Substitutions in a nanobody against a Gilliamella DUF1364 protein

The target, a DUF1364 domain-containing protein from Gilliamella, or possibly one domain of it: MMIKQVIYRNSKWLDAVKSIEYCVLCGCYCQTQPAHRNEGKGMGMKTDDCACAALCNQCHYQIDNGKELTREERRILLDKAIVLTIIQLARRGKIGVMKA

The starting nanobody: EVQLVESGGGLVEAGGSLRLSCVASGLPSSILLMAWFRQVPGQEREFVSHIVWLIGVTYYADSVKGRFTISRDNAKNAMYLQMNELKPDDTAVYYCAASSELGLGYGGGVEPDFWGQGTQVTVSS

The site on the target combines a loop, including Y22 and V24 through C28, with helical residues such as Q58, C59, Q62, E73, L77, K80 and L84, and a second loop bearing L69. Residues are numbered sequentially along each chain, without an antibody numbering scheme. All structures and binding outcomes here come from modeled complexes, and none is measured.

Each round makes a substitution in the template, meaning the best design so far, and compares the two.

Round 1. Problem: Is the binder with Y59L predicted to be weaker or stronger? Solution: Stronger. In CDR2, Y59 lies against the target's C26, G27 and C28, and leucine keeps only the last two. The binder's Y106 also loses its hydrogen bond to the backbone of target V24. These losses don't explain a gain, though a compact, branched side chain may sit more comfortably on this loop than a ring. Y59L enters the template.

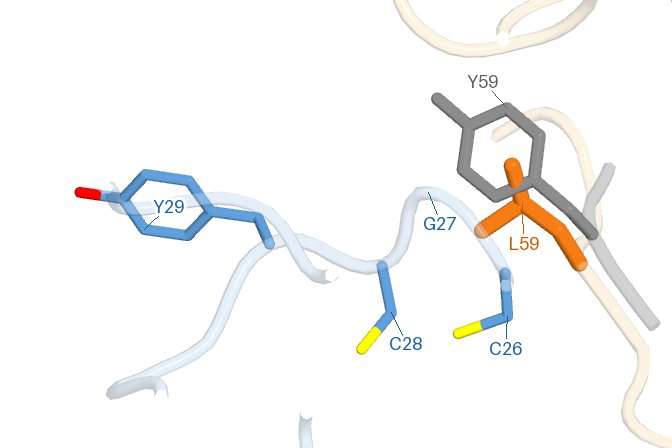
Y59L beside target C26, G27, C28 and Y29, with the old side chain in gray, the new one in orange and target residues in blue. Each close-up shows one of several predicted models, with close polar atoms joined by dashes; the text follows the consensus of the predictions, so the two can differ.

Round 2. Problem: Suppose we introduce Y106R. Is binding predicted to drop? Solution: No, it is predicted to stay about level. In the current template, this CDR3 tyrosine makes no consistent contact with the target. Arginine reaches a hydrogen bond with target Y29, but such a bond may gain little over the ones both groups could make with water. The template keeps Y106.

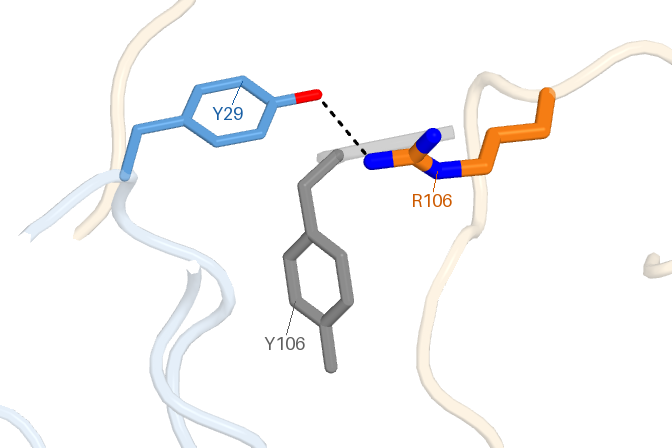
Y106R near target Y29, with the old binder laid onto the new pose.

Round 3. Problem: Should the I55V variant bind worse than the template? Solution: Yes, it is predicted to bind far worse. I55, in CDR2, nestles against the target's C59, Q62 and L69. Valine has the same branching near the backbone and just one carbon fewer, yet the variant finds no reliable placement on the target. The extra reach of isoleucine seems to matter, and I55 stays.

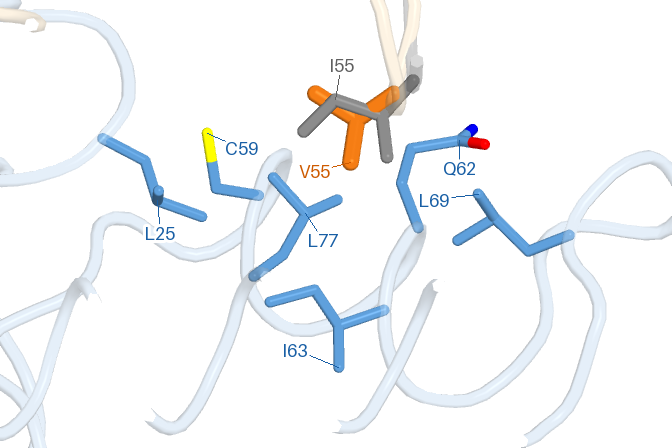
I55V among target C59, Q62, I63 and L69, with the variant laid onto the earlier design's pose.

Round 4. Problem: How does the L59W variant compare with the template? Solution: It is predicted to bind much more weakly. L59 rests on the target's G27 and C28, whereas the tryptophan variant has no trustworthy bound model. Glycine has no side chain, so a partner here lies close to the target's backbone, which may leave little room for a rigid double ring. L59 is retained.

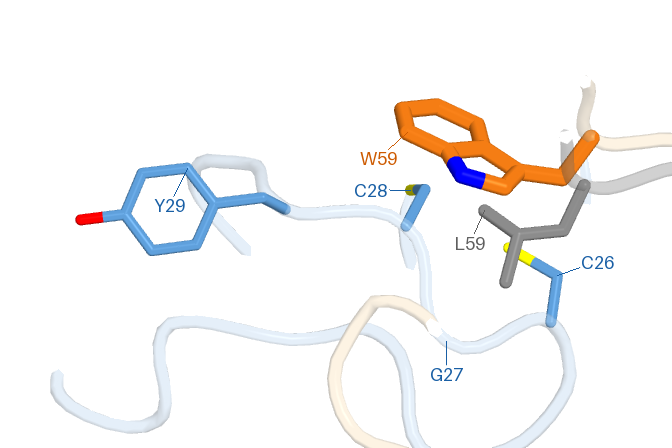
L59W next to target C26, G27, C28 and Y29.

Round 5. Problem: Does H50Y make predicted binding weaker or stronger? Solution: Much weaker. H50, in CDR2, forms a hydrogen bond with the backbone of target C26, and with tyrosine the complex cannot be modeled with confidence. Tyrosine can form hydrogen bonds too, but its hydroxyl sits farther out than either histidine nitrogen. A backbone partner has little freedom to adjust, so length and angle probably count. H50 stays.

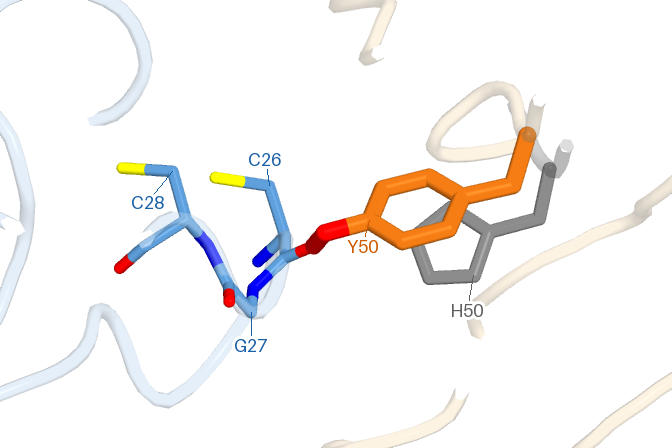
H50Y beside target C26, G27 and C28.

Round 6. Problem: If Y106Q goes in, is binding expected to fall? Solution: No, it is expected to hold about steady. Glutamine only grazes the target's Y22, replacing a tyrosine with no lasting contact of its own. Aromatic, charged and neutral polar side chains now fare alike here, suggesting that this template depends little on the position. Nothing is carried forward.

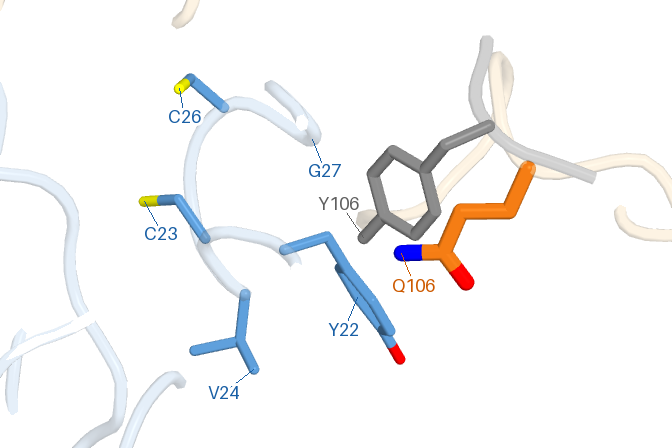
Y106Q near target Y22, V24 and G27.

Round 7. Problem: Would we expect the I55L variant to bind worse than the template? Solution: Yes, the prediction is worse. Leucine preserves isoleucine's contacts with target C59, Q62 and L69 and adds I63 and L77, so touching more residues is no guarantee of a better design. The two side chains are isomers that branch at different carbons, which points to shape as the likely difference. The template keeps I55.

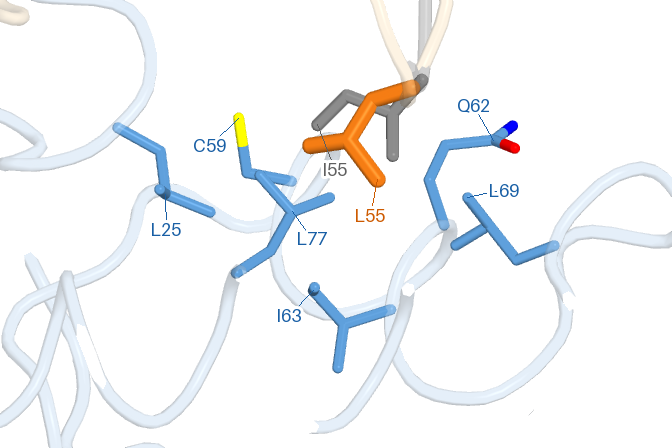
I55L among target C59, Q62, I63, L69 and L77.

Round 8. Problem: How does binding with I55Q compare with that of the template? Solution: It is predicted to be far weaker. Where isoleucine meets the target's C59, Q62 and L69, glutamine leaves the binder without a convincing docked position. An amide might seem a good partner for Q62, but the surroundings are largely nonpolar, and burying it probably costs more in lost hydration than it returns. I55 remains.

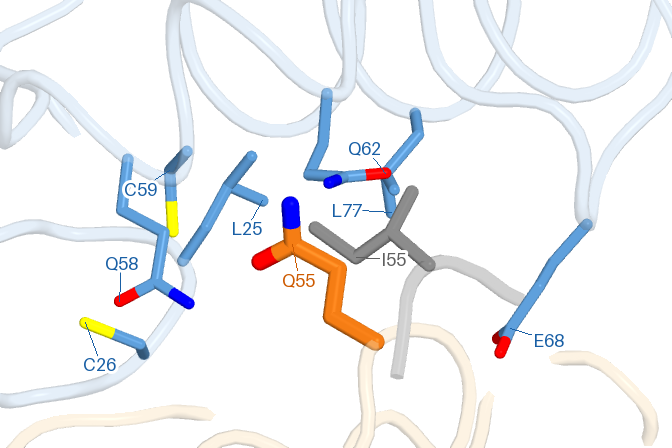
I55Q with target Q58, C59, Q62 and E68 nearby.

Round 9. Problem: Weaker or stronger in the model: the binder with L32Q? Solution: Far weaker. L32, in CDR1, leans against the target's K80, which glutamine hardly reaches. CDR2 changes as well: L54 loses target E73 and L77, while I55 gives up Q62 and picks up L77. Lysine has a long hydrocarbon stem below its charge, and a nonpolar neighbor there may help seat the rest of the binder. The substitution is dropped.

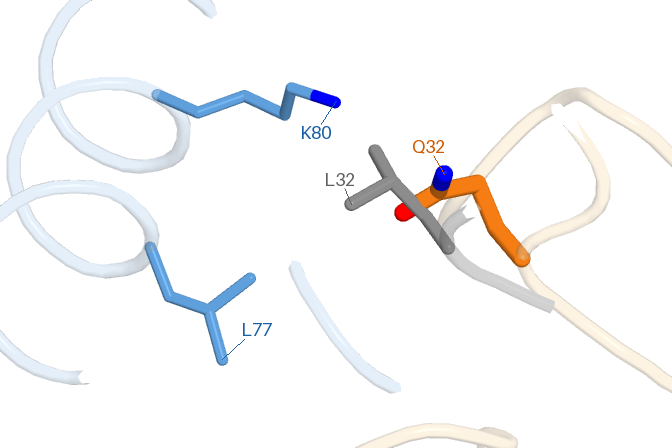
L32Q beside target L77 and K80.

Round 10. Problem: Assume L102F is introduced. Is binding predicted to drop? Solution: No, it is predicted to rise. In CDR3, L102 touches the target's L25 and L84. Phenylalanine keeps both and also reaches K80. Its broad ring plausibly covers more of the nonpolar surface formed by the two leucines and the lysine stem. L102F joins Y59L in the template.

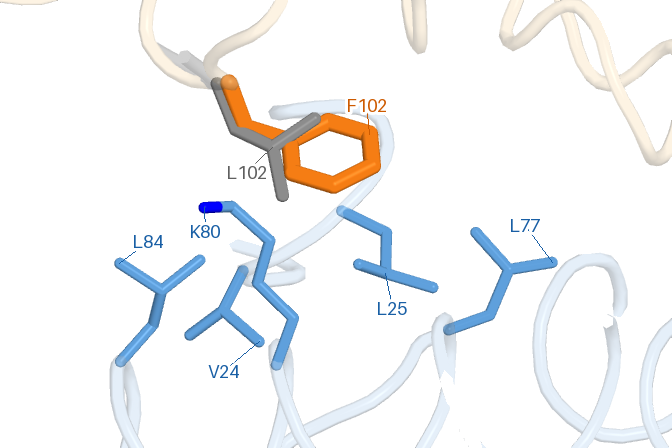
L102F among target V24, L25, L77, K80 and L84.

Round 11. Problem: Should the L59F variant bind worse than the template? Solution: Yes, far worse by prediction. Phenylalanine touches target G27 and C28 just as leucine does, but the binder's F102 loses its contact with K80. The local contacts don't account for so large a drop. Since tyrosine and tryptophan also trail leucine, a ring here may disturb how the whole binder sits. L59 stays.

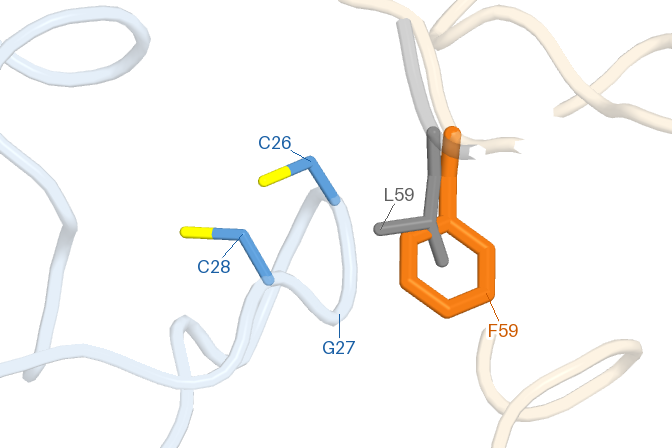
L59F against target C26, G27 and C28.

Round 12. Problem: How does the I55N variant fare against the template? Solution: Its predicted binding is much weaker. No dependable model of the complex emerges once asparagine replaces the isoleucine lying against target C59, Q62 and L69. Both amides now fare badly, and neither valine nor leucine matches the original, so this spot appears to need nonpolar character and a particular shape together. I55 is kept.

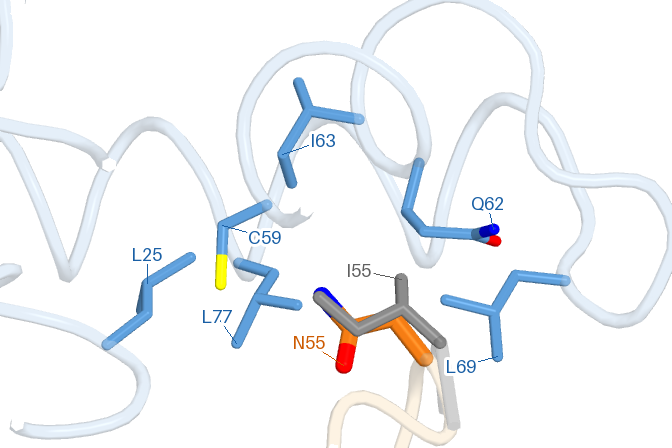
I55N among target C59, Q62, I63 and L69.

Round 13. Problem: Is the V52W binder computed to be weaker or stronger? Solution: Much weaker. V52, in CDR2, sits against target C26, a residue also engaged by the binder's H50 and V57. With tryptophan, the binder's placement becomes uncertain. Such a large ring probably cannot fit in this closely shared space without pushing the partners apart. The template retains V52.

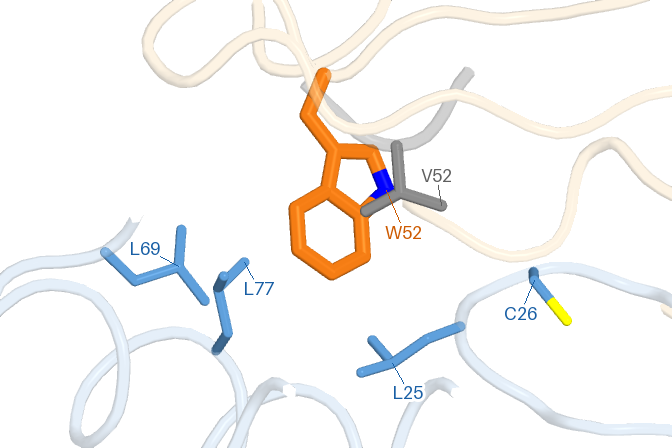
V52W near target L25, C26, L69 and L77.

Round 14. Problem: With E101W in place, is binding predicted to fall? Solution: Yes, it is predicted to fall. E101, in CDR3, forms a salt bridge with the target's K80, and tryptophan makes no stable contact in its place. The binder shifts on the target, with L54 losing target L77 and I55 gaining it. The charge pair likely helps fix the orientation, although added bulk could also cause the movement. E101 stays.

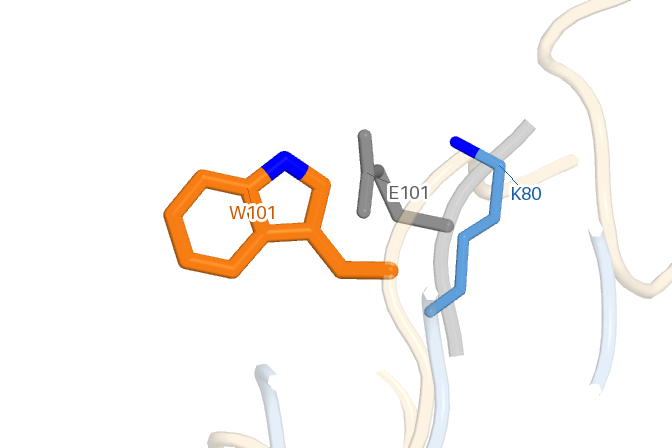
E101W beside target K80.

Round 15. Problem: Should we expect the V52S variant to bind worse than the template? Solution: Yes, it is expected to bind far worse. Serine is smaller and more polar than the valine that covers target C26, and the variant yields no credible bound arrangement. Taken with the tryptophan result, this suggests a snug nonpolar space that tolerates neither crowding nor a small hydroxyl group. V52 is kept.

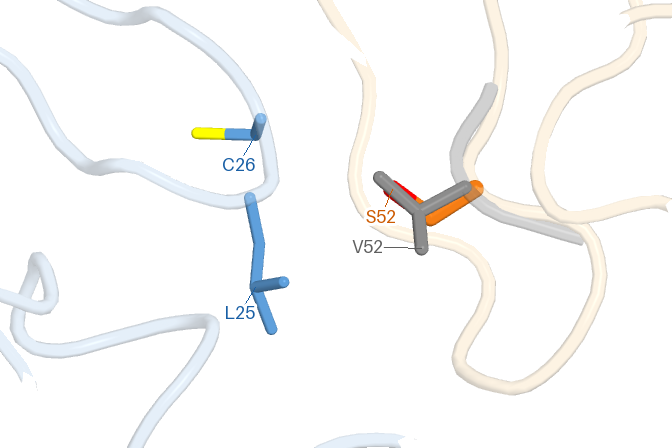
V52S near target L25 and C26, with the variant laid onto the earlier design's pose.

Round 16. Problem: How does the L59M variant bind relative to the template? Solution: More weakly, the prediction says. Leucine covers the target's G27 and C28, while methionine holds only C28. Methionine is nonpolar and similar in size, but unbranched and more flexible, so it may cover this loop less well. The decline is milder than with phenylalanine or tryptophan. L59 remains.

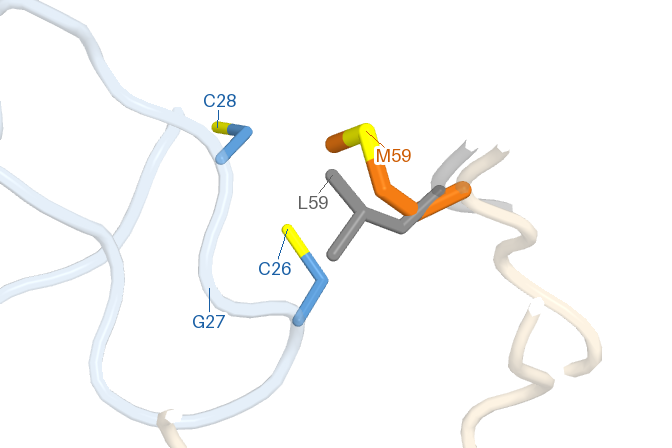
L59M beside target C26, G27 and C28.

Round 17. Problem: Does L32M leave predicted binding weaker or stronger? Solution: Stronger. Methionine lies against target K80, as leucine does. The visible change is in CDR3, where the binder's Y106 now settles against target Y22 and G27. A flexible side chain that stays nonpolar, unlike glutamine, may let the binder seat itself better, though the link to Y106 is only an inference. L32M enters the template.

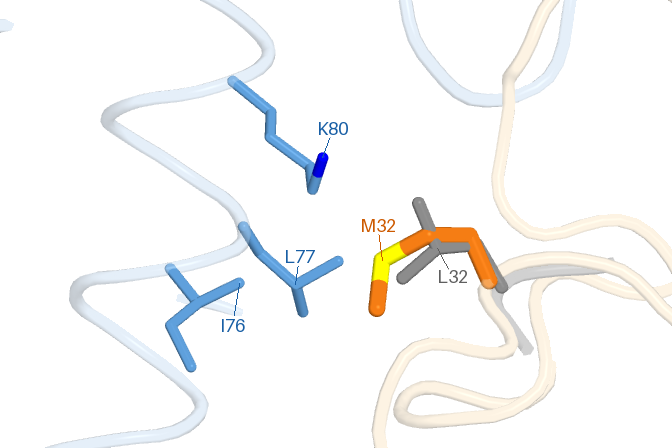
L32M beside target I76, L77 and K80.

The best design overall carries L32M/Y59L/L102F. It is predicted to bind far better than the starting nanobody, and its interface is modeled with confidence.

The final sequence: EVQLVESGGGLVEAGGSLRLSCVASGLPSSIMLMAWFRQVPGQEREFVSHIVWLIGVTLYADSVKGRFTISRDNAKNAMYLQMNELKPDDTAVYYCAASSEFGLGYGGGVEPDFWGQGTQVTVSS

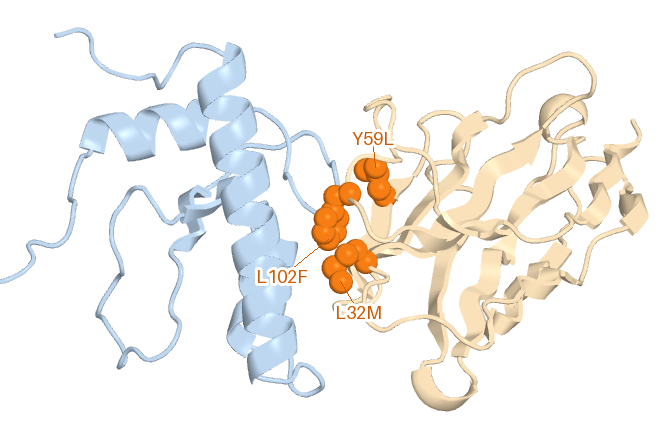
The whole final complex, with the target in pale blue, the binder in pale orange and the side chains that differ from the start as orange spheres.

What does this target want from a binder? The predictions favor a closely fitted, mostly nonpolar CDR2. Binder H50 supplies a hydrogen bond to the backbone of target C26, with a small nonpolar V52 alongside. Position 55 favors isoleucine against target C59, Q62 and L69, and position 59 favors compact, branched leucine over target G27 and C28. Binder L54 and V57 also contribute contacts, but their preferences are untested.

Around the target's K80, the predictions favor meeting both halves of lysine's chemistry: an acidic E101 for the charge, and nonpolar M32 and F102 for the stem, with the phenylalanine also covering target L25 and L84. Binder position 106 appears tolerant, although it was varied only before its tyrosine regained contact.

The changes to avoid, by these predictions, are polar side chains at binder positions 32, 52 and 55, aromatic replacements at 50, 52, 59 and 101, and even near matches such as valine or leucine at 55 and methionine at 59. Across this site, the models favor a side chain that fits over one that merely touches more.